User: The target is the translation initiation factor IF-2 N-terminal domain-containing protein from Thermomonosporaceae: MTMRIYQLAKELDVETRVVLNTMYELGLFIRSAASSITPEEEKQIREELHVIRDKGQGSRRRLSTG

The starting antibody Fv is: VH: QVQLVQSGAEVKKPGASVKVSCKASGYTFTSYQAHWVRQAPGQGLEWMGRIVPDNGITKYAPRLQDRVTMTRDTSTSTVYMELSSLRSEDTAVYYCARISAIYPSYWGQGTTVTVSS VL: DVVMTQSPLSLPVTLGQPASISCKSSQSIDKDLGFSMLNWFQQRPGQSPRRLIYEASKRASGVPDRFSGSGSGTDFTLKISRVEAEDVGVYYCMQNSFEGDTFGQGTRLEIK

Co-folded model of the target and the binder:
């Protein structure tokens, strides 16, 4: 089953742009928000977002602002 | 506080190589891309490339990809940019920077590299 | 390879008057993403660059609200509602893409 970027964003309750920005930061190649991601990429994205949420003490506001 | 501290100025002859270091502190080194940007005297900013410190993945500007290599050492939180086959037009200030899509940008102090005969 | 083209390249402005800088990309930078990874940087004389705007229209922390960004697709604009003496410098747009990043040529803002 192939996860798409917008589906992951929905599951994580973040804006799609947050997932896309995270993928940019990780050096992951994408073509669009509708692109599929591999299970390995999904794991990397989840881990990076977990680190961001820990630093922001779980705040979604930190993930959506610069 | 976030700091990016670069190695000192370099003077090189044409044909040599230069390796500039950039030590990061005040943030989780492996979570953010590092960029290299240079600026020749009187000229605009030129993006050279970026590296993801966690996995070492790089992307280089096409003009430079045959001559530039970016590496990192996660144990010292340091990124490196090496430019080979130097020419006089490579004379510039070289910046490392953390340029994030959503977080504040931070720039090193710059490293002047002078290429002259 | 995305080419970013700024205009004007030189912008003399009277203190207190508005200024506007255009940045055009050779191809759409928000196609299929739903937002633009486009930045505006200010470089004051003798200083390293400072980001003013990210995601085309969002002000970076500590940036005065007289700076605003707008645009999408291929056409982007930075506006300064009232130019102050401290605004002298060179302004660059920069796009972030998975194919690589690029800067515009820069726009030198001067007080006339």
């Amino acid at each position: 089953m192939t996860m798409r970027i917008y589906q992951l964003a929905k599951e994580l309750d973040v804006e799609t742009r947050v997932v896309l920005n995270t993928m940019y930061e990780l050096g992951l190649f994408i073509r669009s928000a509708a692109s599929s991601i591999t299970p390995e990429e999904e794991k990397q994205i989840r881990e990076e977002l977990h680190v961001i949420r820990d630093k922001g003490q779980g705040s979604r506001r930190r993930l959506s602002t610069g | 506080q976030v700091q990016l501290v670069q190695s000192g100025a370099e003077v090189k002859k044409p044909g040599a190589s230069v390796k500039v270091s950039c030590k990061a502190s005040g943030y989780t080194f492996t979570s953010y891309q590092a960029h290299w940007v240079r600026q020749a005297p009187g000229q605009g900013l030129e993006w050279m490339g970026r590296i993801v410190p966690d996995n070492g993945i790089t992307k280089y500007a096409p003009r430079l990809q045959d001559r530039v290599t970016m590496t990192r050492d996660t144990s010292t939180s340091t990124v490196y940019m090496e430019l080979s086959s130097l020419r006089s037009e490579d004379t510039a200030v070289y910046y490392c920077a953390r340029i994030s899509a959503i977080y504040p940008s931070y720039w090193g102090q710059g490293t002047t590299v002078t290429v002259s005969s | 390879d995305v080419v970013m083209t700024q205009s004007p390249l030189s912008l003399p402005v009277t203190l207190g008057q508005p200024a506007s800088i255009s940045c055009k990309s050779s191809q759409s930078i928000d196609k299929d993403l739903g937002f633009s990874m486009l930045n505006w940087f200010q470089q004051r004389p003798g200083q390293s660059p400072r980001r003013l705007i990210y995601e085309a229209s969002k002000r970076a922390s500590g940036v005065p609200d007289r700076f605003s960004g707008s645009g999408s697709g291929t056409d982007f604009t930075l506006k300064i509602s009232r130019v102050e003496a401290e605004d002298v410098g060179v302004y660059y747009c920069m796009q972030n893409s998975f194919e690589g990043d690029t800067f515009g040529q820069g726009t030198r803002l001067e007080i006339k």

Where do they meet?

Advisor: The antibody loops surround the target's helical stretch from Arg17 to Leu26 and the loop after it. Heavy-chain CDR3 meets target Asn21 and Glu25, while light-chain CDR3 gathers around target Tyr24. Numbering is sequential along each chain. All structures and outcomes here are computed, so experiments might disagree.

User: Does light-chain Glu99Phe make this a weaker binder?

Advisor: No, predicted binding is essentially unchanged. Glutamate rests against target Phe29, whereas phenylalanine lies against target Arg31 in a shifted pose, apparently an even trade. The start remains the incumbent, the best design so far.

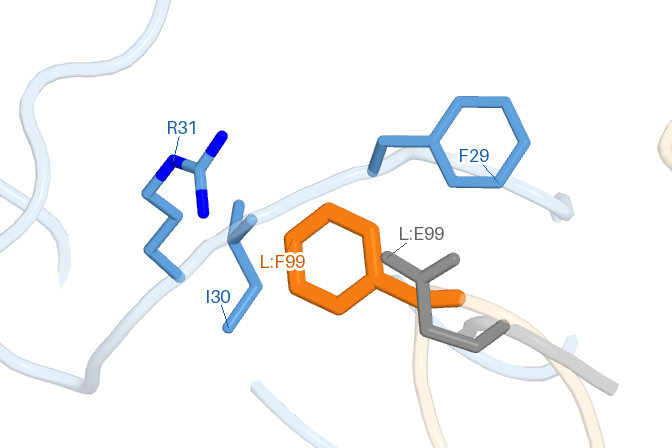
Light-chain Glu99Phe, with the old side chain gray, the new one orange, and target Phe29, Ile30 and Arg31 blue. Only one of the repeated predictions is pictured each time, with dashes for its possible hydrogen bonds; only those that persist from model to model count as bonds in the text.

User: With heavy-chain Ala101Lys, would the binder hold on more firmly?

Advisor: No, less firmly, by prediction. Alanine fits against target Asn21, and its backbone hydrogen-bonds to target Glu25. The lysine design has no reliable pose; a long, charged side chain may not fit there.

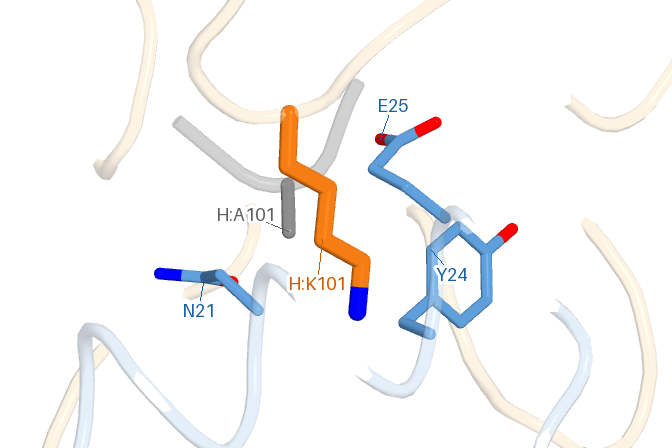
Heavy-chain Ala101Lys beside target Asn21, Tyr24 and Glu25.

User: Judge heavy-chain Ser31Tyr + light-chain Met37Trp + light-chain Glu55Tyr: does binding drop?

Advisor: Yes, predicted binding drops. In the incumbent, the serine grazes target Glu25 and Glu48, the methionine contacts target Leu20 and Tyr24, and the glutamate forms a salt bridge with target Arg17. The new design cannot be placed confidently. Aromatic bulk or the lost charge could be responsible.

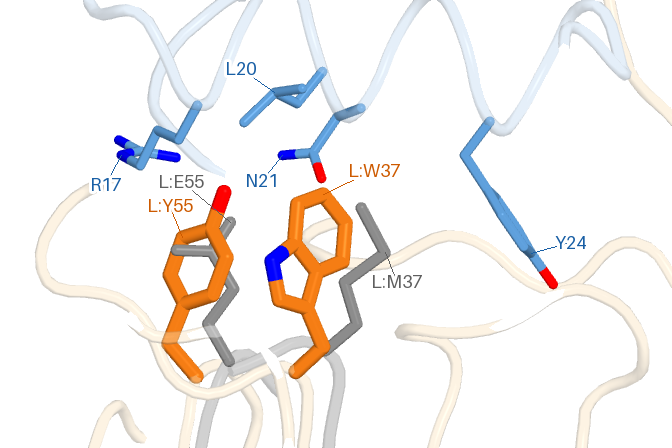
Light-chain Glu55Tyr + Met37Trp laid onto the earlier pose, with target Arg17, Leu20, Asn21 and Tyr24.

User: Does heavy-chain Gln33Ala strengthen binding?

Advisor: Yes, predicted binding strengthens greatly, and this design becomes the incumbent. Glutamine hydrogen-bonds to the backbone of target Tyr24. With alanine, the pose shifts and its own backbone bonds to target Glu25. Heavy-chain Ser31 gains a hydrogen bond to target Glu48, although heavy-chain Asp54 also nears that like charge and some other contacts disappear. The smaller side chain probably lets the antibody settle differently.

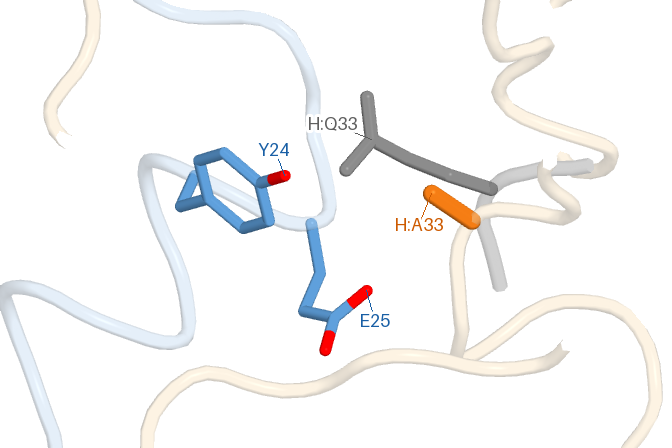
Heavy-chain Gln33Ala with target Tyr24 and Glu25.

User: Does heavy-chain Asp54Lys + Ala101Pro make it a weaker binder?

Advisor: No, a stronger one in the prediction, and both edits carry forward. Lysine replaces the likely repulsion from target Glu48 with a salt bridge and leans on target Leu26. Proline gives up alanine's backbone hydrogen bond to target Asn21 but nestles against both Asn21 and Tyr24. Charge matching is a plausible explanation, though neither edit is tested alone.

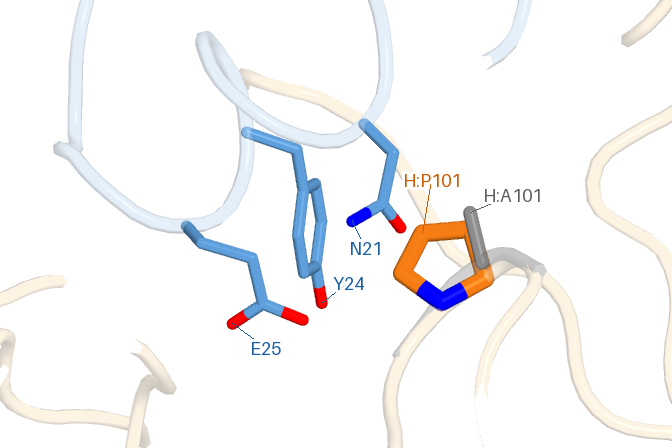
Heavy-chain Ala101Pro near target Asn21, Tyr24 and Glu25.

User: Would heavy-chain Tyr103Lys + light-chain Asp32Tyr + light-chain Leu33Arg give a firmer hold?

Advisor: No, the modelled hold is about as firm, so the incumbent stays. Lysine loses most of the ring's contact with target Asn21 and Leu63 to Thr65, and arginine loses leucine's contact with target Leu20. The new light-chain tyrosine may compensate by covering target Thr16, Leu20 and Ala33.

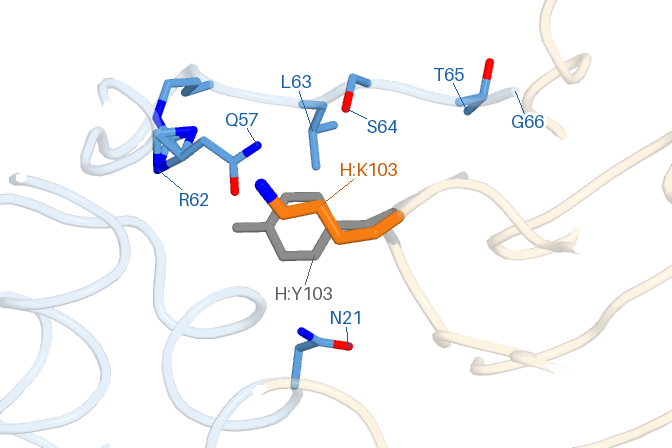
Heavy-chain Tyr103Lys with target Asn21, Gln57 and Arg62 through Gly66.

User: Judge heavy-chain Thr28Asp + Pro101Asp + Ile102His: does binding drop?

Advisor: Yes, computed binding drops sharply. Heavy-chain Asp101 gains a salt bridge to target Arg17, but proline's packing is gone. Heavy-chain position 28 lets go of target Lys55, and histidine keeps none of isoleucine's steady contacts, including target Val18 and Asn21. One new charge pair seemingly cannot replace that much close fit.

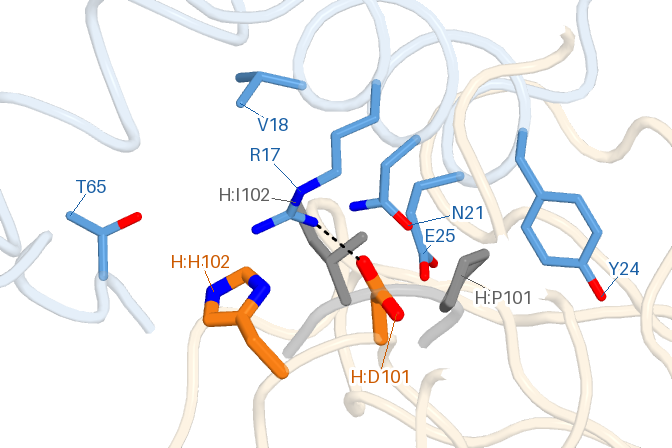
Heavy-chain Ile102His + Pro101Asp amid target Arg17, Val18, Asn21 and Tyr24.

User: Does heavy-chain Ser100Tyr strengthen binding?

Advisor: No, predicted binding gets far weaker. Serine hydrogen-bonds to both target Asn21 and Glu25, while the tyrosine design finds no dependable pose. Tyrosine also has a hydroxyl, but its ring probably overfills the space.

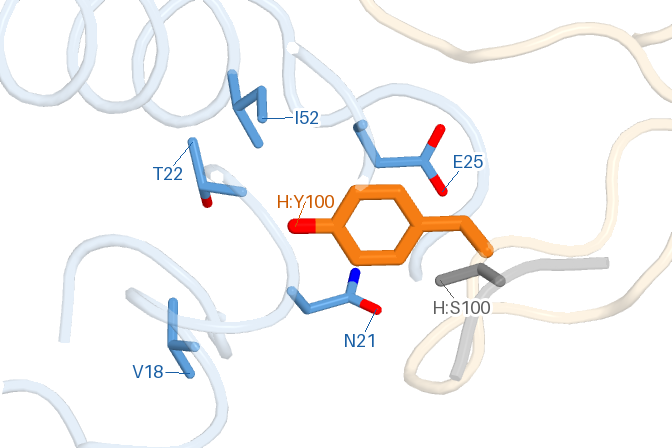
Heavy-chain Ser100Tyr beside target Val18, Asn21, Thr22 and Glu25.

User: Does heavy-chain Ser100Tyr + light-chain Asp101Ala make a weaker binder than the incumbent?

Advisor: Yes, far weaker by prediction, again with an uncertain pose. Alanine removes the carboxylate that hydrogen-bonds to target Tyr24. Because the heavy-chain edit is so damaging alone, alanine's own effect is unclear.

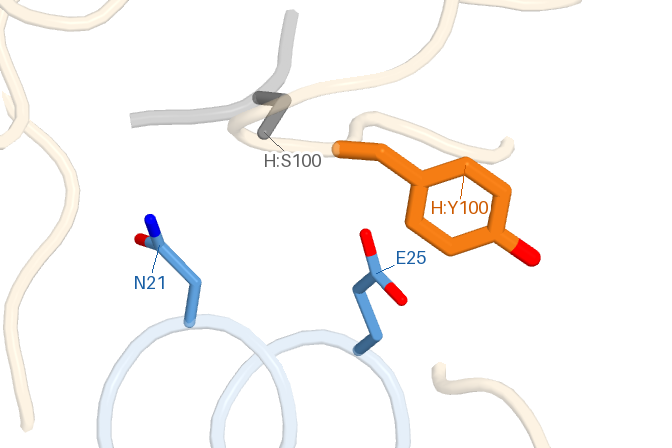
Heavy-chain Ser100Tyr with target Asn21 and Glu25.

User: With heavy-chain Val52Ala + heavy-chain Pro104Ala + light-chain Asn96Leu, would it hold more firmly?

Advisor: Yes, it is expected to hold more firmly, making this the incumbent. Heavy-chain Ala52 keeps valine's contact with target Leu26 but not Glu25. Heavy-chain Ala104 only brushes target Thr65 and Gly66, where proline sits snugly. Leucine gives up asparagine's hydrogen bond to target Tyr24 yet stays against it, and light-chain Asp101 adds packing there. Nonpolar contact may suit that ring, but the three edits share the credit.

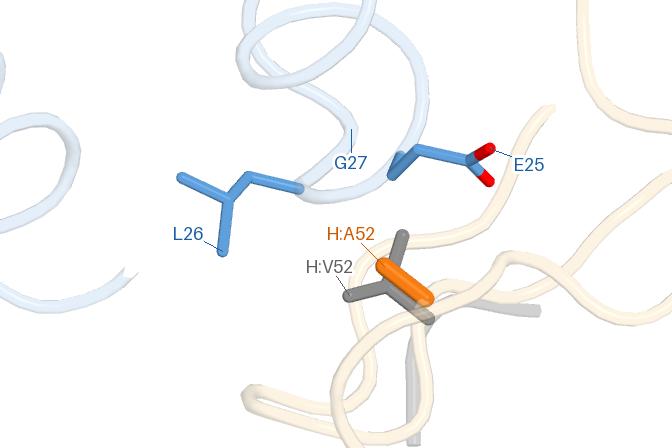
Heavy-chain Val52Ala near target Glu25, Leu26 and Gly27.

User: Judge heavy-chain Ala104Ser: does binding drop?

Advisor: No, predicted binding holds steady, and alanine stays. Serine turns a glancing touch into contact with target Ser64 and a hydrogen bond to the target Thr65 backbone. That bond may merely replace one with water.

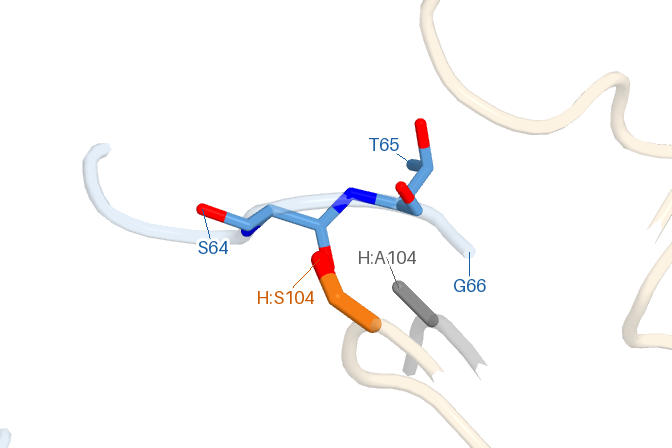
Heavy-chain Ala104Ser with target Ser64, Thr65 and Gly66.

User: Does heavy-chain Pro101Ser + heavy-chain Tyr103Pro + light-chain Met37Arg strengthen binding?

Advisor: No, modelled binding gets weaker. The new serine and arginine both hydrogen-bond to target Asn21. However, tyrosine's broad contact vanishes, heavy-chain position 101 leaves target Tyr24, and heavy-chain Ser100 loses both its hydrogen bonds. These losses appear to outweigh the gains.

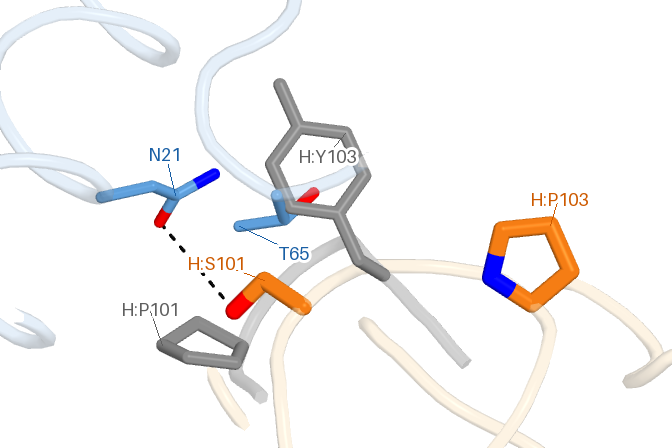
Heavy-chain Tyr103Pro + Pro101Ser near target Asn21 and Thr65, with the old binder laid onto the new pose.

User: Does heavy-chain Arg50Ile + light-chain Asp101Leu make it a weaker binder?

Advisor: Yes, weaker in the prediction. Isoleucine contacts target Tyr24 as arginine does, but leucine hardly reaches it and cannot make aspartate's hydrogen bond. Heavy-chain Ser100 also loses its bond to target Asn21. The target tyrosine's hydroxyl may need a polar partner.

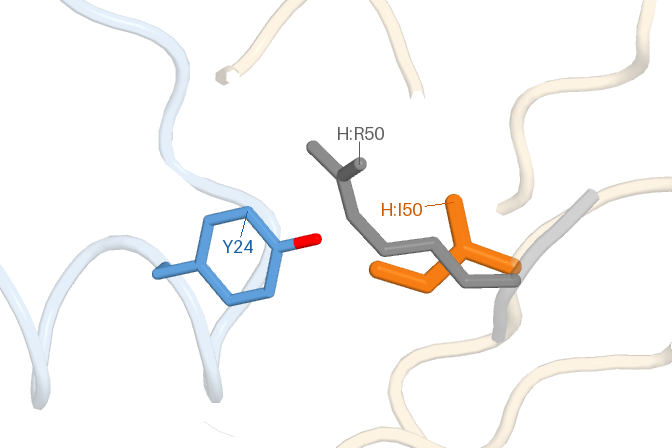
Heavy-chain Arg50Ile beside target Tyr24.

User: Would heavy-chain Asn55Ile + Ile102Phe + Tyr103Asp hold the target more firmly?

Advisor: No, the computed hold is less firm. Heavy-chain position 55 loses its hydrogen bond to the target Leu26 backbone. Phenylalanine keeps target Asn21 but trades Val18 for Arg17, and aspartate retains only target Leu63 from tyrosine's contacts. Heavy-chain Ser100 again loses its bond to target Asn21. Any of these could contribute.

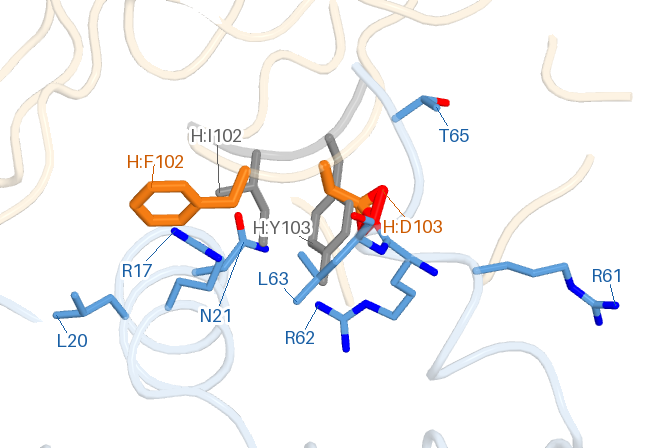
Heavy-chain Tyr103Asp + Ile102Phe amid target Arg17, Asn21, Leu63 and Thr65.

User: Judge heavy-chain Ala104Gly: does binding drop?

Advisor: No, it is predicted to hold steady, and the incumbent stands. Like alanine, glycine only skims target Thr65 and Gly66, suggesting the methyl group matters little.

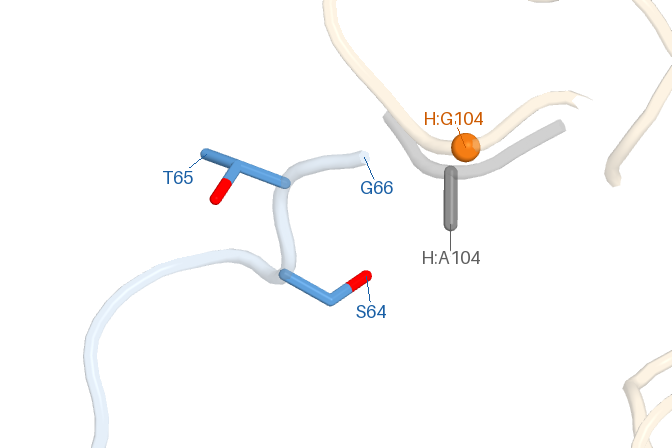
Heavy-chain Ala104Gly with target Ser64, Thr65 and Gly66.

User: Which design is best overall?

Advisor: The one carrying heavy-chain Gln33Ala + Val52Ala + Asp54Lys + Ala101Pro + Pro104Ala and light-chain Asn96Leu. It is predicted to bind far better than the start, with a confidently modelled interface.

Its sequence is: VH: QVQLVQSGAEVKKPGASVKVSCKASGYTFTSYAAHWVRQAPGQGLEWMGRIAPKNGITKYAPRLQDRVTMTRDTSTSTVYMELSSLRSEDTAVYYCARISPIYASYWGQGTTVTVSS VL: DVVMTQSPLSLPVTLGQPASISCKSSQSIDKDLGFSMLNWFQQRPGQSPRRLIYEASKRASGVPDRFSGSGSGTDFTLKISRVEAEDVGVYYCMQLSFEGDTFGQGTRLEIK

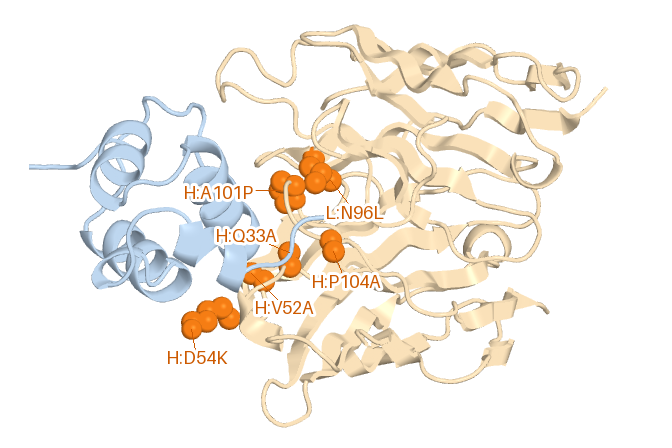
The final complex, with the target pale blue, the binder pale orange and side chains that differ from the start as orange spheres.

User: What does this target want from a binder?

Advisor: The predictions favor a close fit around target Asn21, Tyr24 and Glu25. The clearest evidence supports small residues at heavy-chain 33 and 100: alanine at the first and a hydrogen-bonding serine at the second.

Combined edits suggest compact proline at heavy-chain 101, hydrophobic isoleucine at 102, aromatic tyrosine at 103, and a positive charge at 54 facing target Glu48. Target Tyr24 appears to prefer nonpolar neighbors, light-chain Leu96 and Phe98, alongside a polar partner, light-chain Asp101. Heavy-chain 104 accepts several small residues, and light-chain 99 tolerates phenylalanine.

The predictions disfavor bulk at heavy-chain 100, charge at heavy-chain 101, and combinations that strip the hydrogen bonds made by heavy-chain Ser100 or light-chain Asp101.